The target is an FCD domain-containing protein.

Target sequence: MNAQAMLGVIHAQELLMVSLIRAMPPDDRRKVADEFQQQVELAEAPHLSSGHDREVADAFRAHIRKLSILLASLS

Starting antibody Fv, numbered sequentially along each chain: VH: QVQLVQSGGGLVKPGGSLRLSCAASGFTSSFYWWSWIRQAPGKGLEWVSDIDGDGSYTEYADFVKGRLTISRDNVKNSMYLHMNSLRVEDTAVYYCARFLTTDFVWGQGTLVTVSA VL: EIVMTQSPGTLSLSPGETATLSCRASQMGIYSLMAWYQQRRGQAPRLLIYGPSNRATDTPDRFRGSGSGTDFILTISRLEPEDFAVYYCQYISDTLQTFGQGTKLEIK

In silico complex, binder last:
């Protein structure tokens, strides 16, 4: 699967995620955002930080930032 | 509650250099994004720069023009703003901030005065 | 380029009244959000609202955020003396941040 096809898959899954969150009551949306915050604080970048797959760790952090902003924006 | 403790400001002549420091009082995950925001006397807030928690990704406002550099020290849980070729218009209170999803924290501010 | 336009520039009211502050973003992407800050004289900015309507920790319930698309409103009911301050809206994205010019809420 090439990078463009992978972007398509990611965008389709984002659509589903936004749809699920928007179907929730506002209080539940806040709980999801809070839970994501807690899970991210417990997470480590993929256990490749000492190795040659730095690109994977960087992409993971960059996408966590995007998801953090998206969740905060959906209330 | 994590607090951001700032230091390193002061008075400097035009063309001079300073390093601003921002240290977290407790553990901060490498997933937090850190920012510098400044405010000139009597003026509004102006974003300066962002850095991710491990220092691998940085962004700068256009007005920085290579004069200001942001960096991290994850061992010291600290962020720095390296300021070079300072101009009178860089006179401002500089705030550090960090954020993730629902957690936003600001430092108390550090005054930088650039004056002949 | 993202431009945040706040209005009015200055709002003069008395304690007990309701303040309505506006912020318009020139555009809003999917990975962007708005925040509202209060800054009292001589103090650091304090987060009030993030997203269109979520109150930050310790934000009194008389502060309400609302908005959709590119238009956002901060409503402050039953103004108290400590509410007379400058208010900033902030645009946050994965690549940049920018602030509005501020609205000064002053006592009539």
């Amino acid at each position: 699967m090439n990078a463009q096809a992978m972007l398509g898959v990611i965008h389709a899954q984002e659509l589903l995620m936004v749809s699920l969150i928007r179907a929730m009551p506002p209080d539940d949306r806040r709980k999801v955002a809070d839970e994501f915050q807690q899970q991210v604080e417990l997470a480590e970048a993929p256990h490749l930080s000492s190795g040659h797959d730095r690109e994977v760790a960087d992409a993971f952090r960059a996408h966590i930032r995007k998801l953090s902003i998206l969740l905060a924006s959906l209330s | 509650q994590v607090q951001l403790v700032q230091s390193g400001g002061g008075l400097v002549k035009p063309g001079g250099s300073l390093r601003l420091s921002c240290a977290a009082s407790g553990f901060t995950s490498s997933f937090y994004w850190w920012s510098w925001i400044r405010q000139a006397p009597g003026k509004g807030l102006e974003w300066v720069s962002d850095i991710d928690g491990d220092g691998s990704y940085t962004e700068y406002a256009d007005f920085v023009k290579g004069r200001l550099t942001i960096s991290r020290d994850n061992v010291k849980n600290s962020m720095y703003l390296h300021m070079n070729s300072l101009r009178v218009e860089d006179t401002a209170v500089y705030y550090c901030a960090r954020f993730l999803t629902t957690d936003f924290v600001w430092g108390q501010g550090t005054l930088v005065t650039v004056s002949a | 380029e993202i431009v945040m336009t706040q209005s009015p520039g200055t709002l003069s009211l008395s304690p007990g009244e309701t303040a309505t502050l506006s912020c318009r973003a020139s555009q809003m992407g999917i990975y962007s959000l708005m925040a509202w800050y209060q800054q009292r004289r001589g103090q650091a900015p304090r987060l009030l609202i993030y997203g269109p309507s979520n109150r930050a920790t310790d934000t009194p319930d008389r502060f309400r955020g609302s908005g959709s698309g590119t238009d956002f409103i901060l409503t402050i009911s039953r103004l108290e003396p400590e509410d007379f301050a400058v208010y900033y809206c902030q645009y946050i994205s994965d690549t940049l941040q920018t602030f509005g010019q501020g609205t000064k809420l002053e006592i009539k």

All structures and binding outcomes here are computed predictions, not measurements.

Q: Heavy S30 grazes target R61, while heavy T102 touches A33 and hydrogen-bonds to D34 and Q37. What does heavy S30D/T102R do?

A: The predicted effect is neutral, so the starting antibody remains the working design. The arginine forms a salt bridge with target D34, but this replaces an existing hydrogen bond, perhaps an even trade.

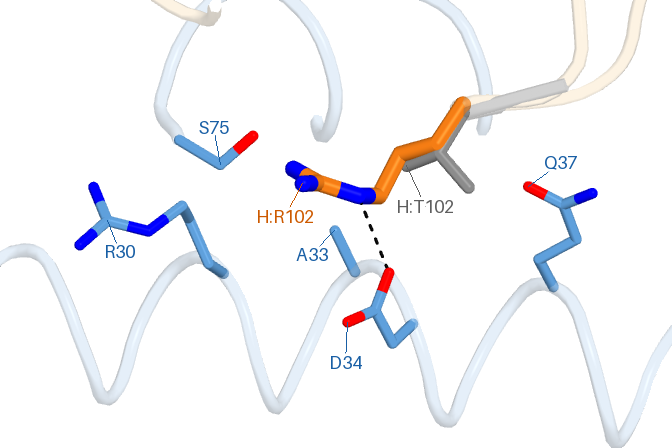
Heavy T102R near target R30, A33, D34 and Q37, with the old side chain gray, the new one orange and target residues blue. Only one of the repeated predictions is pictured each time, with dashes for its possible hydrogen bonds; the text goes by what most predictions agree on, which may be fewer bonds.

Q: Light I30 brushes target L70 and S73; light Y31 hydrogen-bonds to E14 and rests against K66 and L70. What about light I30L/Y31P?

A: Computed binding goes down sharply, with no reliable placement of the antibody. Proline removes the aromatic ring and may distort the loop.

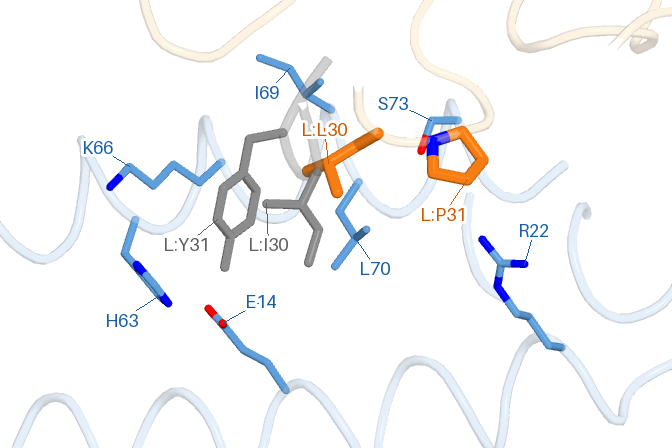
Light I30L/Y31P overlaid on the earlier pose, near target E14, K66, L70 and S73.

Q: Heavy Y32 hydrogen-bonds to target Q37 and E41, and light L33 lies against I69 and S73. How does heavy Y32P/light L33K fare?

A: It is predicted to be very harmful, leaving the pose uncertain. Proline cannot make tyrosine's hydrogen bonds, and lysine probably sits poorly beside target I69.

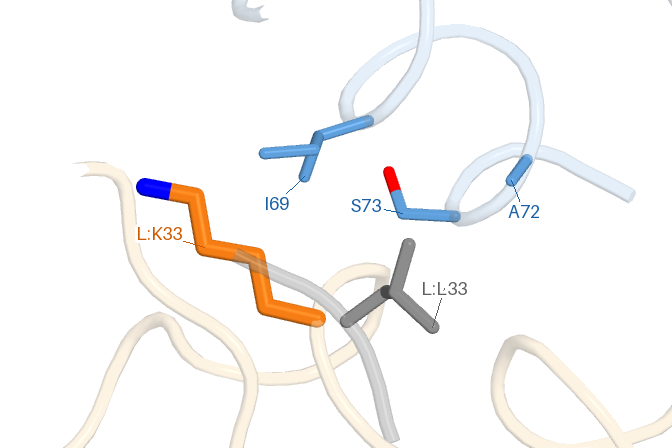
Light L33K overlaid on the earlier pose, near target I69, A72 and S73.

Q: Heavy W33 leans on target R65; heavy D54 forms a salt bridge with R61, close to the like-charged D58. What follows from heavy W33E/D54E?

A: The pair is predicted to impair binding, and no dependable pose emerges. Glutamate might seem a natural partner for target R65, but a ring along the arginine may matter more than another charge.

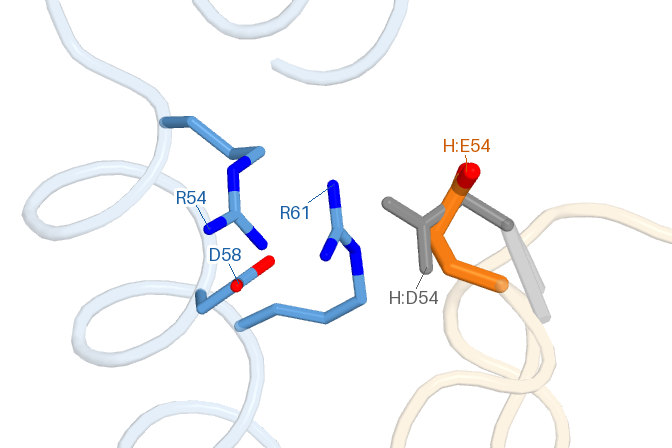
Heavy D54E near target R54, D58 and R61.

Q: Heavy T102 contacts target A33, D34 and Q37, while light I92 just reaches I69. What happens with heavy T102A/light I92T?

A: The predicted effect is strongly negative, and the binding geometry is unresolved. Alanine cannot hydrogen-bond to target D34 through its side chain, though the isoleucine may also have supported its own loop.

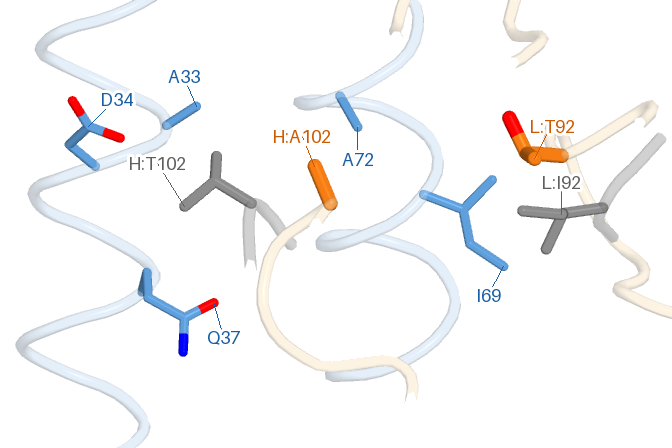
Heavy T102A/light I92T overlaid on the earlier pose, near target A33, D34, Q37 and I69.

Q: Light G51 skims target A72 and S73, and light S53 skims S75. What does light G51Y/S53Y bring?

A: Computed binding goes down, without a trustworthy pose. There may be too little room for two rings at the end of the target's helix.

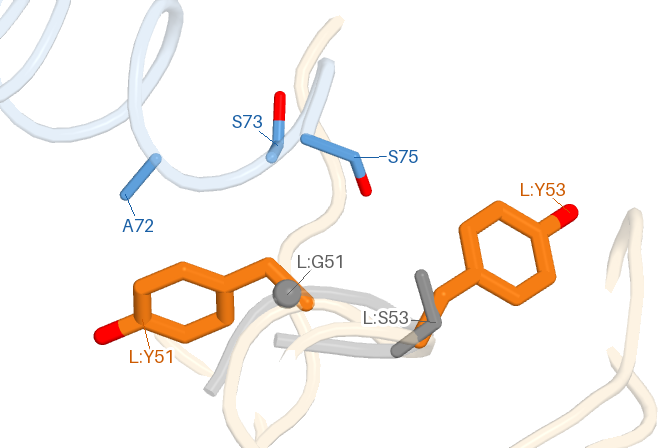
Light G51Y/S53Y overlaid on the earlier pose, near target A72, S73 and S75.

Q: Heavy W33 rests on target R65; heavy T101 touches A33 and Q37 and hydrogen-bonds to S68. What about heavy W33F/T101V?

A: This is predicted to be harmless, but is not adopted. Phenylalanine keeps a ring against target R65, and valine gives up the hydrogen bond while reaching F36, which may compensate.

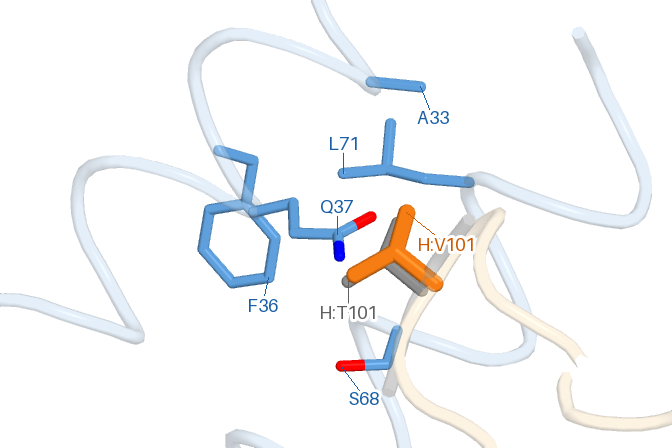
Heavy T101V near target A33, F36, Q37 and S68.

Q: Heavy Y57 has no lasting target contact, while light Y31 meets target E14, K66 and L70. How does heavy Y57L/light Y31W fare?

A: The predicted effect is positive, and this becomes the working design. Leucine settles against target D58 and A62. Tryptophan loses the hydrogen bond to target E14 but covers all three original partners. Either the new contact or the broader ring could be responsible.

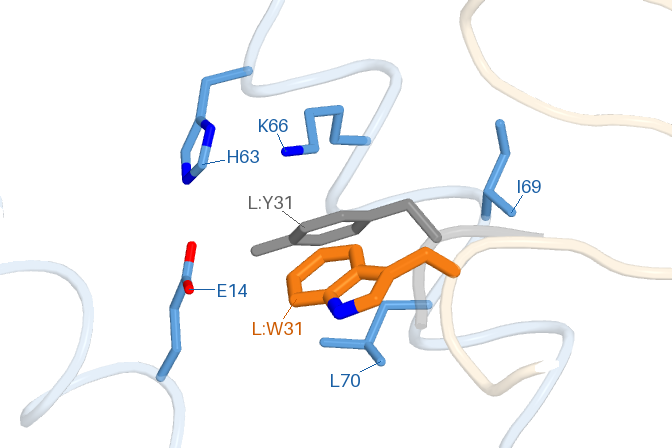
Light Y31W near target E14, K66 and L70.

Q: Heavy T102 now hydrogen-bonds to target Q37, and light L33 touches I69, A72 and S73. What does heavy T102R/light L33Y do?

A: Computed binding goes up, and both substitutions join the working design. Arginine pairs with target D34, tyrosine covers leucine's patch, and the light S32 backbone gains a hydrogen bond to target S73. Heavy T102R appeared earlier in a neutral pair, which hints at the tyrosine, although the background has changed.

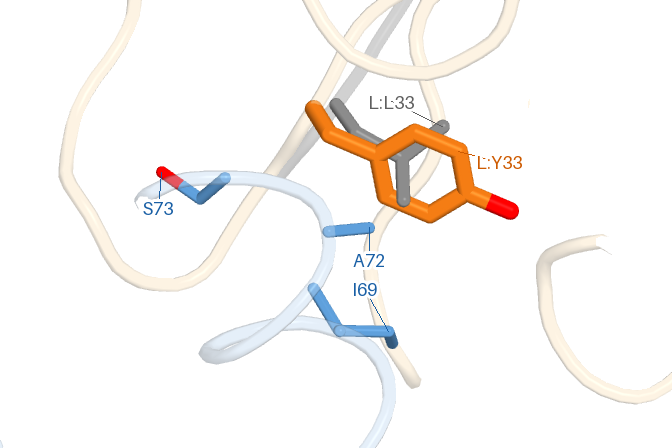
Light L33Y near target I69, A72 and S73.

Q: Heavy F99 lies against target R65; heavy D103 hydrogen-bonds to Q37 and sits near the like-charged E41. What follows from heavy F99R/D103S?

A: The change is predicted to be neutral and is set aside. Neither new residue keeps a stable target contact. The old contacts may be dispensable, or reduced repulsion may offset their loss.

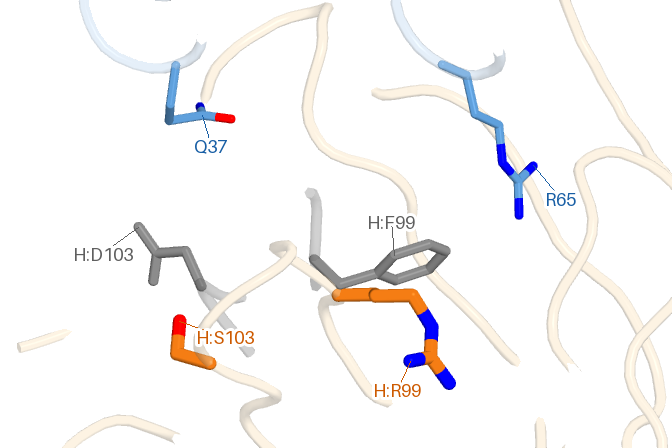
Heavy F99R/D103S near target Q37 and R65.

Q: Light Y33 covers target I69, A72 and S73, and light G51 grazes A72. What happens with light Y33L/G51M?

A: It is predicted to be deleterious. Leucine retains those partners and methionine reaches target S73, but light S32 loses its backbone hydrogen bond. The smaller side chain at light 33, or crowding at light 51, may shift the fit.

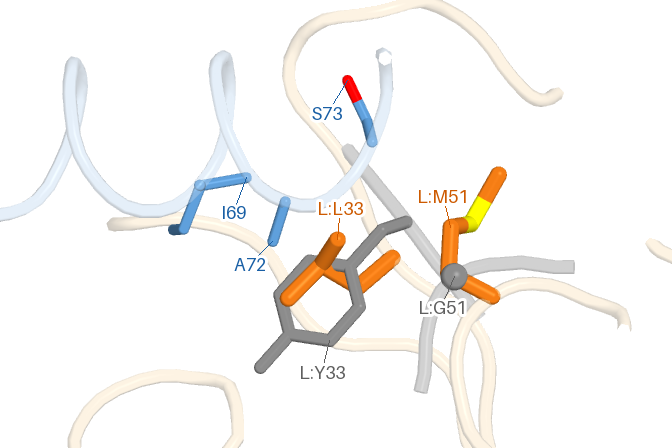
Light Y33L/G51M near target I69, A72 and S73.

Q: Heavy L100 sits against target V40, while light S93 brushes R65 and I69. What about heavy L100S/light S93P?

A: Computed binding drops steeply, and the pose becomes unreliable. Serine is a poor hydrophobic partner for valine, and proline may bend light CDR3.

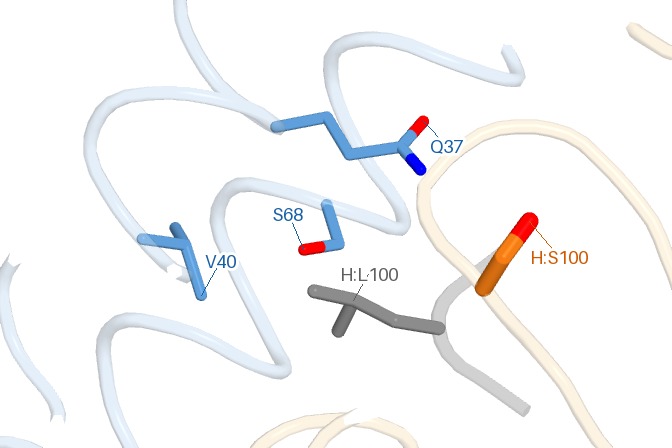
Heavy L100S near target Q37, V40 and S68.

Q: Heavy Y32 hydrogen-bonds to target Q37 and E41, and light Y50 just touches A72. How does heavy Y32R/light Y50F fare?

A: The pair is predicted to impair binding severely. Arginine hardly reaches either partner despite the glutamate's opposite charge, and phenylalanine makes no lasting contact. Neighbouring heavy F31 leaves target V40, A43 and F60, suggesting that the tyrosine helps position it.

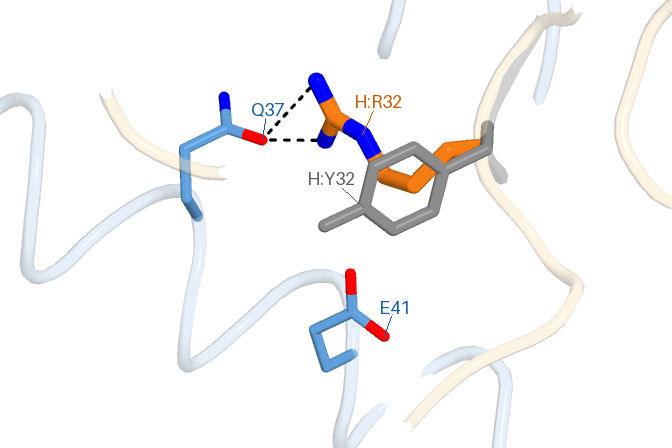
Heavy Y32R near target Q37 and E41.

Q: Heavy F99 rests on target R65, and light Y33 on I69, A72 and S73. What does heavy F99W/light Y33R bring?

A: The predicted effect is strongly negative. Tryptophan keeps target R65, while arginine loses S73. As with lysine earlier, a positive charge may be unwelcome on this uncharged patch.

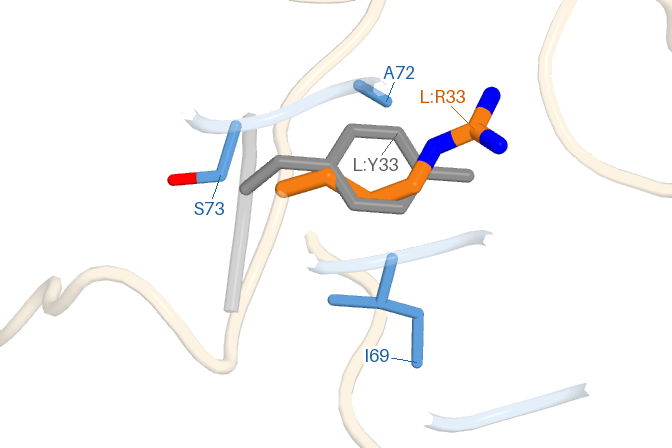
Light Y33R near target I69, A72 and S73.

Q: Light W31 spans target E14, K66 and L70, beside light Y33 on I69, A72 and S73. What does light W31F/Y33L do?

A: Computed binding goes down markedly. Phenylalanine loses target E14, leucine loses I69, and two backbone hydrogen bonds to S73 disappear. Large aromatics probably help seat this loop against the helix.

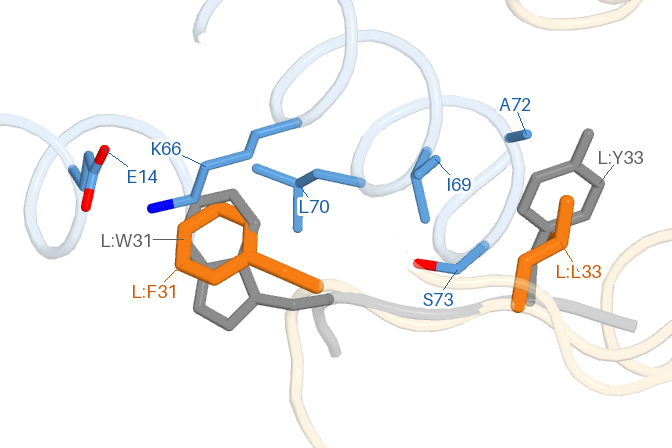
Light W31F/Y33L near target E14, K66, I69, L70, A72 and S73.

Q: Heavy W34 has no steady target contact, and heavy T101 now only skims target S68, I69 and A72. What follows from heavy W34Y/T101Y?

A: This is predicted to be beneficial and becomes the working design. Heavy Y101 lies against target A33, D34, Q37 and A72, hydrogen-bonding to D34. Bridging two helices is the likely advantage, though heavy Y34, still away from the target, could contribute indirectly.

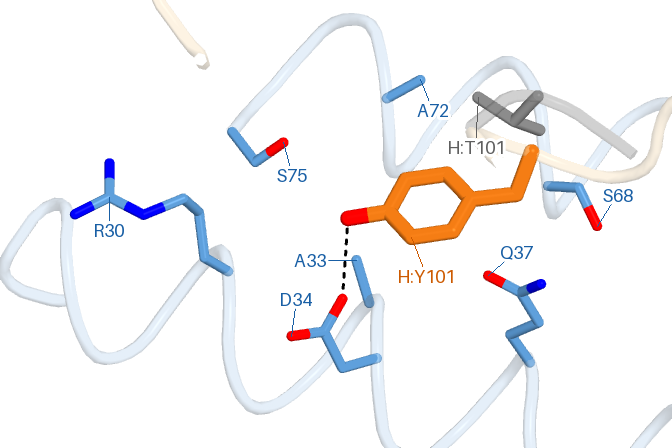
Heavy T101Y near target A33, D34, Q37 and A72.

Q: Light S32 and light D94 make backbone hydrogen bonds to target S73 and R65 respectively, and the aspartate also touches K66. What about light S32N/D94A?

A: The predicted effect is neutral, so the working design stands. The target K66 contact goes, but both hydrogen bonds survive, presumably because they do not need these side chains.

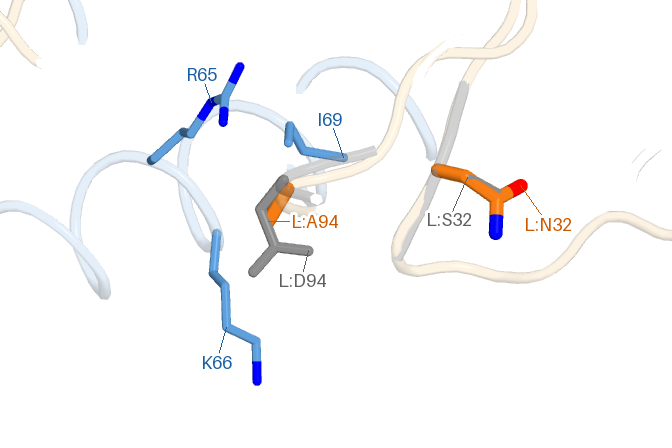
Light S32N/D94A near target R65, K66 and I69.

The best design carries heavy W34Y/Y57L/T101Y/T102R and light Y31W/L33Y. Its predicted binding is far better than the start's, with moderate confidence in the modelled interface.

Final sequence: VH: QVQLVQSGGGLVKPGGSLRLSCAASGFTSSFYWYSWIRQAPGKGLEWVSDIDGDGSLTEYADFVKGRLTISRDNVKNSMYLHMNSLRVEDTAVYYCARFLYRDFVWGQGTLVTVSA VL: EIVMTQSPGTLSLSPGETATLSCRASQMGIWSYMAWYQQRRGQAPRLLIYGPSNRATDTPDRFRGSGSGTDFILTISRLEPEDFAVYYCQYISDTLQTFGQGTKLEIK

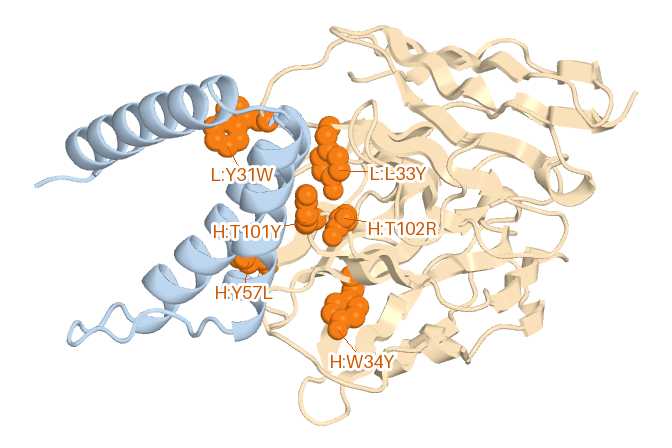
The final complex, with the target pale blue, the binder pale orange and substituted side chains as orange spheres.

The predictions favor broad aromatic coverage of this target's helices: tryptophan at light 31 over target E14, K66 and L70, tyrosine at light 33 over I69, A72 and S73, and tyrosine at heavy 101 between D34 and A72. They also favor keeping tyrosine at heavy 32 against target E41, a ring at heavy 33 against R65, and leucines at heavy 57 and 100. Heavy F31, never varied, covers the patch around target V40, F60 and I64.

In the modelled complex, charges sit where they have partners: heavy D50, D52 and D54 meet the target's arginines, and heavy R102 meets D34. The predictions argue against prolines in the contacting loops, positive charge at light 33, bulk at light 51, and shrinking the light CDR1 aromatics. Because every substitution was tested in a pair, each single-position preference remains an inference.